The site on bacterial large ribosomal subunit protein bL21 posed a mixed chemical problem. It combined a strand with backbone groups open to hydrogen bonding, a loop built largely of small residues, and a scattering of acidic and basic side chains. An antibody Fv had to cover a surface with few large hydrophobic groups while accommodating charges of both signs.

Target sequence: MATYAIVKTGGKQYKVAVGDLVKVEKIEGAPGTAVDLSPVLVVNGAELTADADKLAKVSVSAEVVEQTKGPKIRIHKFKNKTGYHKRQGHRQPLTVLKVTGIK

Starting Fv: VH: EVQLVQSGAEVKKPGASVKVSCKASGYTFTGDAHHWVRQAPGQGLEWIGGIHITLGATKYRQKFQGRVTMTADTSTSTVYMELSSLRSEDTAVYYCARGRKIKLSPFGISEDPVWGQGTLVTVSS VL: DVQVTQSPSSLSASVGDRVTITCRSSQSLSFGSDTNFLSWYLHKPGKAPQLLIYEASNRASGVPDRFSGSGSGTDFTLTISSLQPEDFATYYCMQEYTFIRTFGQGTKVEIK

Backbone model:
């Protein structure tokens, strides 16, 4: 029997199941902080829950494992057309969660 | 009422071990990390270590590595800290704590840390 | 381990005074542009520590508005805008950037 949820956080959706490590848009929490995520869909075998009133009773729990950064993305900055380039590294802050429960 | 309830005061001799318990009341463990902090007389607060309940992983401050063991029993919602090879400088009040909990759902309310009442451990000859 | 150092170690102040305590970290506690993993605690003898400020600037529930936190990176400040008699306590900063937490040495605030 496979149970999973689709959770929405940081404007993005993620498919999660108990035991998953999921990198999500930044959530403000120190390592070890418990987080309850906001489900938009829960699937338990053939049973699908999408009704907002029923979902309000569902708890998708996770724990912050670490705060990290995504892959480095190089951004070019230009001052003028003389060919001068300044490269600036940018990495999105991400939160690694361990999913601990879907009830 | 949500609280952490710790075991009672202990008096020990140098070289002995002590095991302090910390039981959740009013909630059950749900993936929270739990931490242990102490304060010796005349000293500041000192973080000892913590345990990821669901992962079973522990981390200890280096000065306690090899002398401290933290365990959890999810069936009784209890965390334990055992400190061995006790010295007089281990005399302190020991606290357990659960960190903040963040609720992201529209109806969720984020929770502040929960602290135990403290357990006095006295090490004297 | 990440170290944090408070200043001053103690101070005396009168009721109504503005009190400022600083905390400096051995490394940046910033994550992203706006999150700093530093907390402030109040501790009185015989009581458990009480969270005042989390993530540098957010008051915990039930904490009076006279308490505020500011700062980023390595430098942080706790401010008590108008000291009250019940604010006699020792105050601690604590870094939470890593799972291994570290407290500052504490600042004892004495009223009078």
């Amino acid at each position: 029997m496979a149970t999973y949820a689709i959770v929405k956080t940081g404007g993005k959706q993620y498919k999660v199941a108990v035991g998953d490590l999921v990198k999500v848009e930044k959530i403000e929490g120190a390592p070890g902080t418990a987080v309850d995520l906001s489900p938009v869909l829960v699937v338990n075998g053939a049973e699908l829950t999408a009704d907002a009133d029923k979902l309000a009773k569902v708890s998708v729990s996770a724990e912050v494992v670490e705060q990290t950064k995504g892959p480095k993305i190089r951004i070019h900055k230009f001052k003028n057309k003389t060919g001068y380039h300044k490269r600036q590294g940018h990495r999105q802050p991400l939160t690694v969660l361990k999913v601990t429960g879907i009830k | 009422e949500v609280q952490l309830v710790q075991s009672g005061a202990e008096v020990k001799k140098p070289g002995a071990s002590v095991k302090v318990s910390c039981k959740a009341s009013g909630y059950t463990f749900t993936g929270d990390a739990h931490h242990w902090v102490r304060q010796a007389p005349g000293q500041g607060l000192e973080w000892i270590g913590g345990i990821h309940i669901t992962l079973g992983a522990t981390k200890y401050r280096q000065k306690f590595q090899g002398r401290v063991t933290m365990t959890a029993d999810t069936s009784t919602s209890t965390v334990y800290m055992e400190l061995s090879s006790l010295r007089s400088e281990d005399t302190a009040v020991y606290y357990c704590a659960r960190g903040r909990k963040i609720k992201l759902s529209p109806f969720g309310i984020s929770e502040d840390p929960v602290w135990g009442q403290g357990t006095l451990v006295t090490v004297s000859s | 381990d990440v170290q944090v150092t408070q200043s001053p170690s103690s101070l005396s102040a009168s009721v109504g005074d503005r009190v400022t305590i600083t905390c400096r970290s051995s490394q940046s506690l910033s994550f992203g542009s706006d999150t700093n993993f530093l907390s402030w605690y109040l501790h009185k003898p015989g009581k458990a520590p009480q969270l005042l400020i989390y993530e540098a600037s957010n008051r915990a529930s039930g904490v009076p508005d006279r308490f505020s936190g500011s700062g980023s990176g390595t430098d942080f400040t706790l401010t008590i805008s108008s000291l009250q008699p019940e604010d006699f306590a020792t105050y601690y900063c604590m870094q939470e950037y890593t799972f291994i937490r570290t407290f500052g040495q504490g600042t004892k605030v004495e009223i009078k």

All structures and binding effects described here were computed, and however reasonable they appear, none was measured. Residues are numbered sequentially along each chain, not by an antibody convention. Each design was made from and compared with the current lead, initially the starting Fv.

## Design 1: light-chain T35N

Light-chain T35N was expected to hurt binding. In CDR-L1, Thr35 had hydrogen-bonded to target Lys26 and Glu28 and rested against the latter. The variant could not be placed reliably on the target, so its contacts were unknown. Asparagine is also polar, but its longer reach may have suited this setting less well.

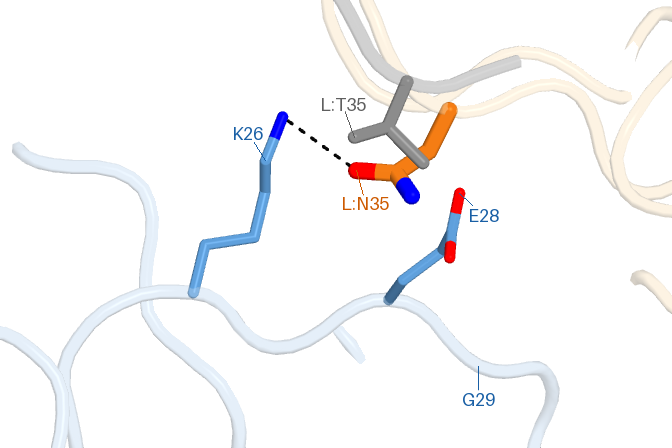
Light-chain T35N, with the old side chain in gray, the new one in orange, and target Lys26, Glu28 and Gly29 in blue. In every panel, a dashed line is a polar contact in that particular model; the text goes by what most predictions agree on, which may be fewer bonds.

## Design 2: light-chain D34G

The adjacent substitution, light-chain D34G, was also predicted to hurt. Asp34 had formed a salt bridge with target Lys26 while lying near the like charge of target Glu28. No dependable binding arrangement emerged with glycine. The salt bridge may have outweighed the repulsion, or glycine may have loosened CDR-L1.

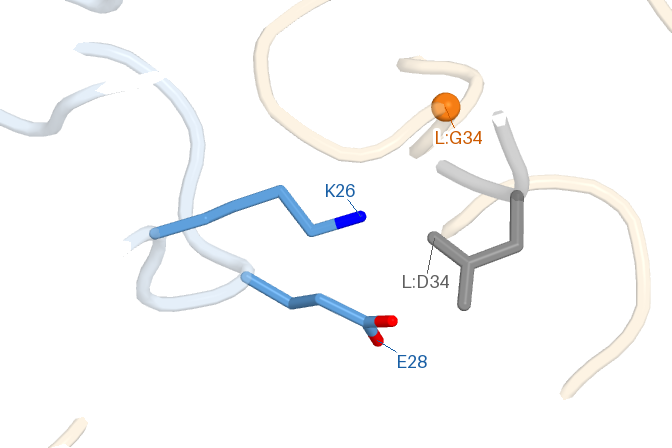
Light-chain D34G, overlaid on the earlier design's pose, with target Lys26 and Glu28.

## Design 3: light-chain F37L

Light-chain F37L, again in CDR-L1, hurt predicted binding. The phenylalanine had lain against target Gly29, Ala30 and Gln67, whereas the position of the leucine variant remained uncertain. Small residues leave a loop's backbone accessible, and a flat ring plausibly covered it better than a branched side chain could.

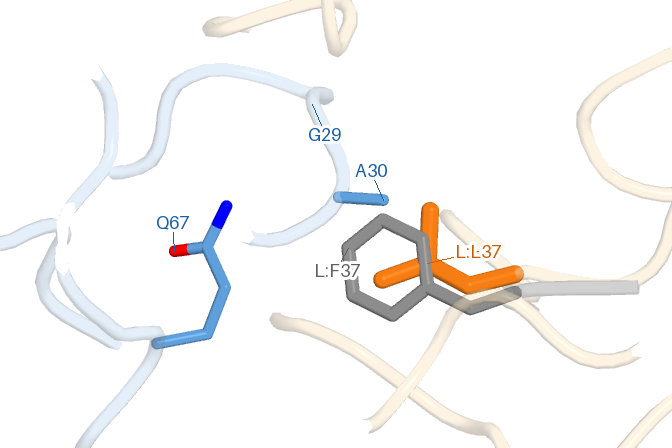
Light-chain F37L, superposed on the earlier pose, with target Gly29, Ala30 and Gln67.

## Design 4: light-chain F99H

In CDR-L3, light-chain F99H was expected to hurt. Phe99 had covered target Pro31 and Gly32, and the histidine variant gave no trustworthy model of the complex. Aromatic rings often stack well on proline, and the smaller, more polar imidazole was probably a poorer partner.

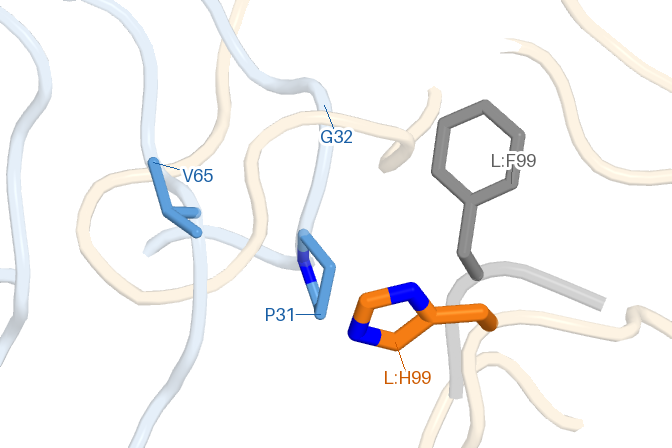
Light-chain F99H, placed on the earlier pose, with target Pro31, Gly32 and Val65.

## Design 5: light-chain R101L

The prediction for light-chain R101L was that it would hurt, leaving the starting Fv as the current lead. Arg101 of CDR-L3 had hydrogen-bonded to the backbone of target Pro31. A leucine side chain cannot make that bond, which offered a likely explanation, although the variant's placement was too uncertain to inspect.

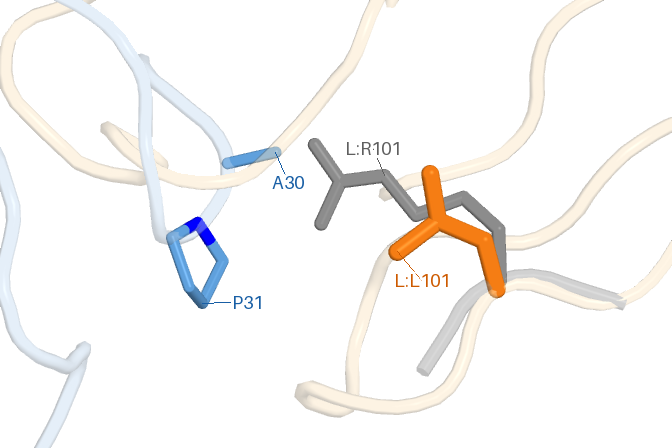
Light-chain R101L, overlaid on the earlier pose, with target Ala30 and Pro31.

## Design 6: light-chain E55S

Light-chain E55S was expected to help, and this design became the current lead. Glu55 in CDR-L2 had pressed against target Glu28, bringing two negative charges together, whereas serine only grazed it. Elsewhere, heavy-chain Ile102 lost its packing with target Val35, and light-chain Thr35 lost its hydrogen bond to target Glu28. Relief of the repulsion apparently outweighed these losses.

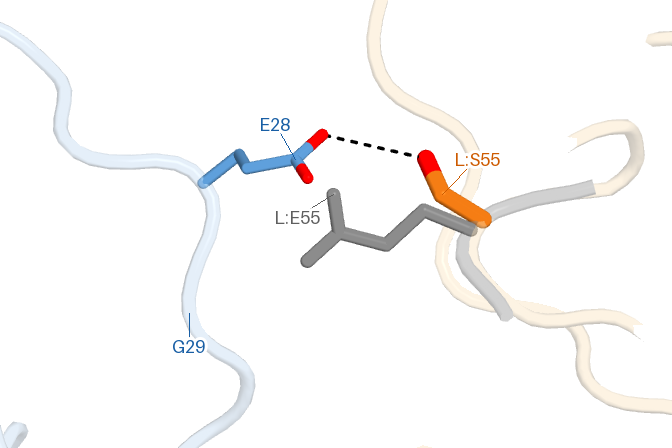
Light-chain E55S with target Glu28 and Gly29.

## Design 7: heavy-chain I109K and light-chain Y97L

Together, heavy-chain I109K and light-chain Y97L helped predicted binding, and both were carried forward. Heavy-chain position 109 in CDR-H3 had no persistent target contact with either side chain, and light-chain position 97 in CDR-L3 only brushed target Pro31 before and after.

The gains lay elsewhere in CDR-H3. Heavy-chain Arg100 formed a main-chain hydrogen bond with the backbone of target Ala34, and heavy-chain Phe107 recovered the packing against target Ala56 seen in the starting Fv. An indirect adjustment of the loop was plausible, but neither substitution could be credited alone.

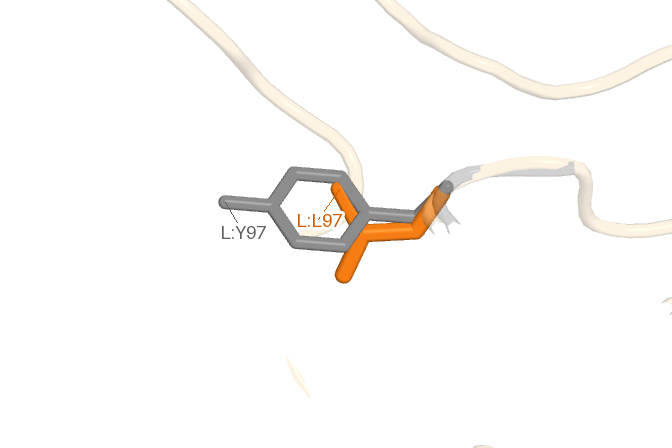
Light-chain Y97L, with no target residue near enough to be drawn.

## Design 8: light-chain F37M

Light-chain F37M was predicted to hurt. Methionine preserved the contacts with target Gly29 and Ala30 but not the one with Gln67, and new packing between light-chain Phe31 and target Leu94 did not compensate. As with leucine, hydrophobic character alone seemed insufficient to replace the ring.

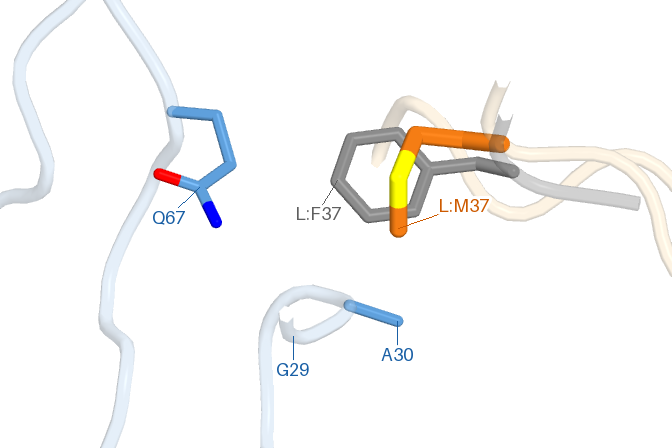
Light-chain F37M with target Gly29, Ala30 and Gln67.

## Design 9: light-chain E96R

A charge reversal in CDR-L3, light-chain E96R, was expected to hurt. Arginine packed against target Ala30, as glutamate had, and added a hydrogen bond to target Thr33. However, the backbone bond between heavy-chain Arg100 and target Ala34 disappeared, as did the packing of light-chain Phe99 on target Pro31. The longer side chain may have gained its bond by unsettling the surrounding interface.

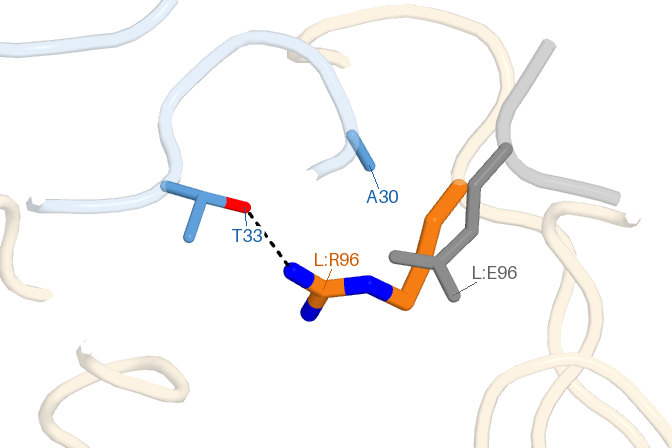
Light-chain E96R with target Ala30 and Thr33.

## Design 10: heavy-chain K103S

Heavy-chain K103S was predicted to help and was incorporated into the current lead. Lys103 in CDR-H3 had lain against target Asp36 and formed a salt bridge with it, while serine made only marginal contact. The contacts did not explain the improvement. In general, an exposed salt bridge can contribute little once the costs of shedding water and ordering a lysine are paid.

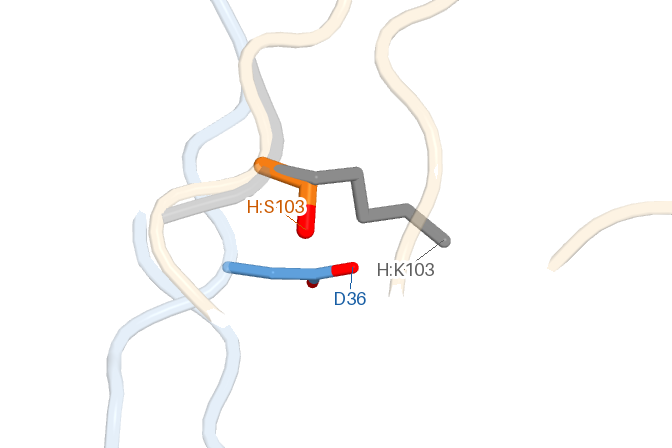
Heavy-chain K103S with target Asp36.

## Design 11: heavy-chain T54S

Heavy-chain T54S left expected binding about the same and was not retained. Thr54 in CDR-H2 had packed against target Thr100. Serine instead made a hydrogen bond to target Glu63 and a backbone hydrogen bond to target Lys98, suggesting a roughly even exchange of packing for polar contacts.

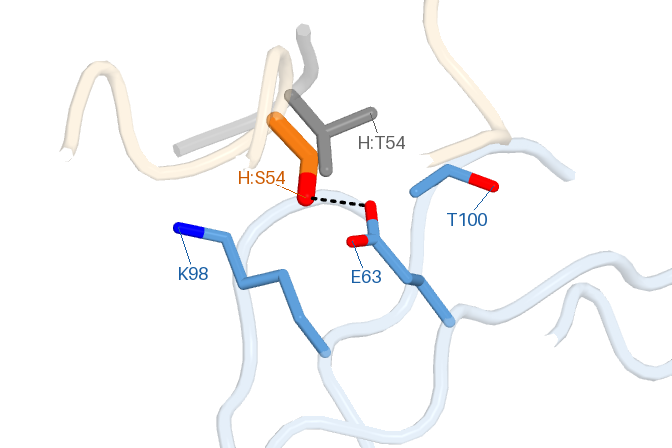
Heavy-chain T54S with target Glu63, Lys98 and Thr100.

## Design 12: light-chain F31Y

Light-chain F31Y was expected neither to help nor to hurt, so the current lead kept phenylalanine. Both rings at this CDR-L1 position contacted target Lys26, Gln67, Thr68 and Pro93. Tyrosine added hydrogen bonds to the backbone of target Thr68 and Leu94, but these may only have replaced bonds otherwise made with water.

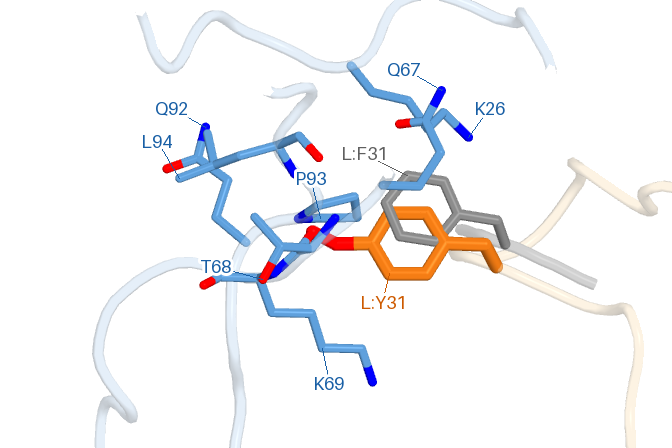
Light-chain F31Y with target residues including Lys26, Gln67, Thr68, Pro93 and Leu94.

## Design 13: light-chain F37Y

Light-chain F37Y hurt computed binding. Tyrosine maintained the packing against target Gly29, Ala30 and Gln67, but other CDR-L1 contacts gave way. Light-chain Phe31 no longer packed against target Lys26 or Pro93, and light-chain Asp34 lost its salt bridge to target Lys26. Accommodating the hydroxyl may have shifted the loop.

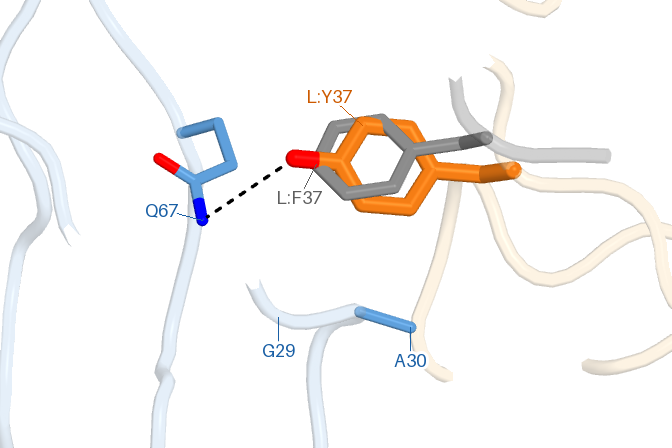
Light-chain F37Y with target Gly29, Ala30 and Gln67.

## Design 14: heavy-chain D32Y

In CDR-H1, heavy-chain D32Y was expected to help, and the variant became the current lead. Aspartate had scarcely reached target Ala34 and Glu63, whereas tyrosine settled against Ala34. Packing also appeared between heavy-chain Thr54 and target Lys98, and between heavy-chain Lys101 and target Asp36. Better coverage of the target strand and removal of a negative charge near its Glu63 could both have contributed.

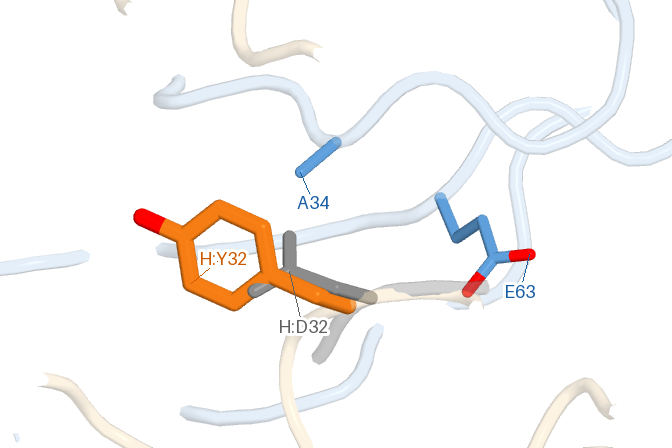
Heavy-chain D32Y with target Ala34 and Glu63.

## Design 15: heavy-chain Y32R and light-chain T35N

Combining heavy-chain Y32R with light-chain T35N made no clear difference to predicted binding, and neither was kept. Arginine only skimmed target Ala34, where tyrosine had packed. Asparagine exchanged the threonine's hydrogen bonds to target Lys26 and Glu28 for faint contacts with those residues and with target Ile27 and Gln67. Light-chain Phe31 gained packing with target Lys69 and lost it with Lys26.

The thinner contacts did not account for the neutral result. Because T35N alone had been predicted to hurt the starting Fv, its effect may have depended on the other substitutions present.

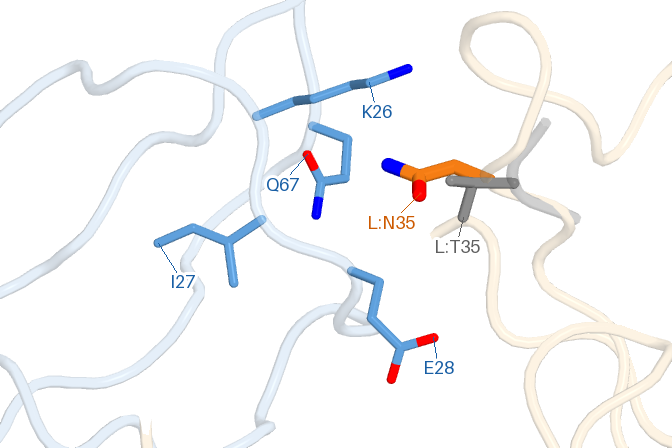
Light-chain T35N with target Lys26, Ile27, Glu28 and Gln67.

## Design 16: heavy-chain L55E and light-chain R101Y

Heavy-chain L55E with light-chain R101Y was expected to be roughly neutral, and the current lead stood. Leu55 in CDR-H2 had packed against target Val65 and Lys98, but glutamate retained only a glancing contact with Lys98. Light-chain Tyr101 preserved the hydrogen bond to the target Pro31 backbone, consistent with a preference for a donor there.

Heavy-chain Ile53 gained packing with target Ala34 and Glu63 and a backbone hydrogen bond to the latter, while heavy-chain Tyr32 and Thr54 lost their packing with target Ala34 and Thr100, respectively. Gains and losses may have cancelled, and the effects of the two substitutions could not be separated.

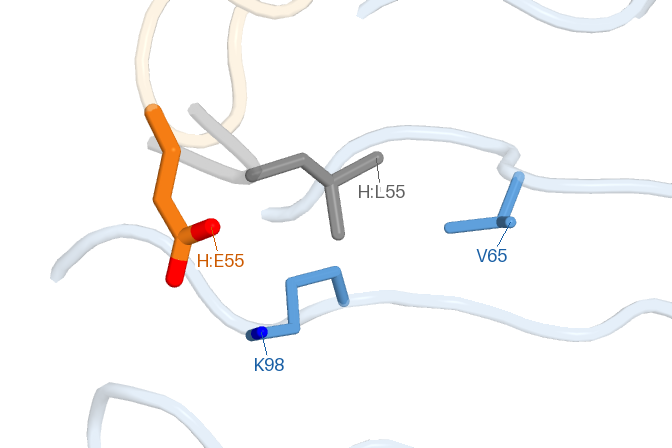
Heavy-chain L55E with target Val65 and Lys98.

## Final design and site preferences

Design 14 was the best overall, with predicted binding far better than that of the starting Fv and a confidently modelled interface. It carried heavy-chain D32Y, K103S and I109K, together with light-chain E55S and Y97L.

Final Fv: VH: EVQLVQSGAEVKKPGASVKVSCKASGYTFTGYAHHWVRQAPGQGLEWIGGIHITLGATKYRQKFQGRVTMTADTSTSTVYMELSSLRSEDTAVYYCARGRKISLSPFGKSEDPVWGQGTLVTVSS VL: DVQVTQSPSSLSASVGDRVTITCRSSQSLSFGSDTNFLSWYLHKPGKAPQLLIYSASNRASGVPDRFSGSGSGTDFTLTISSLQPEDFATYYCMQELTFIRTFGQGTKVEIK

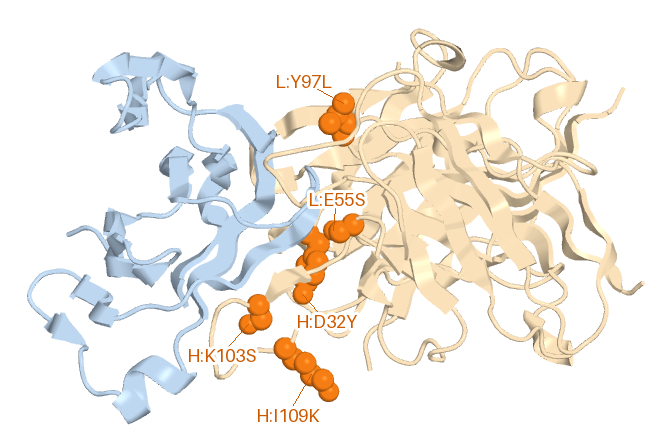
The final complex, with the target in pale blue, the Fv in pale orange, and side chains that differ from the start as orange spheres.

On the heavy chain, the predictions favored a CDR-H3 that paired with the target strand. Arg100, Ile102 and Leu104 bonded through their backbones to that of target Ala34 or Asp36, while the hydrophobic Ile102, Leu104 and Phe107 supplied packing. Serine was preferred to lysine at heavy-chain position 103, and heavy-chain Lys101 provided a salt bridge to target Asp36 in the final model. Tyrosine was preferred to aspartate at heavy-chain position 32, over target Ala34. Heavy-chain His52, Thr54 and Leu55 extended the interface across target Glu63, Val65, Lys98 and Thr100.

On the light chain, the predictions favored phenylalanine at positions 37 and 99 over the target loop from Gly29 to Gly32, and accepted either phenylalanine or tyrosine at position 31. They also favored light-chain Asp34 and, less consistently, Thr35 facing target Lys26, a hydrogen-bond donor at position 101, and a small neutral residue at position 55. They disfavored glutamate at light-chain position 55 beside target Glu28, arginine at light-chain position 96, and leucine, methionine or tyrosine at light-chain position 37.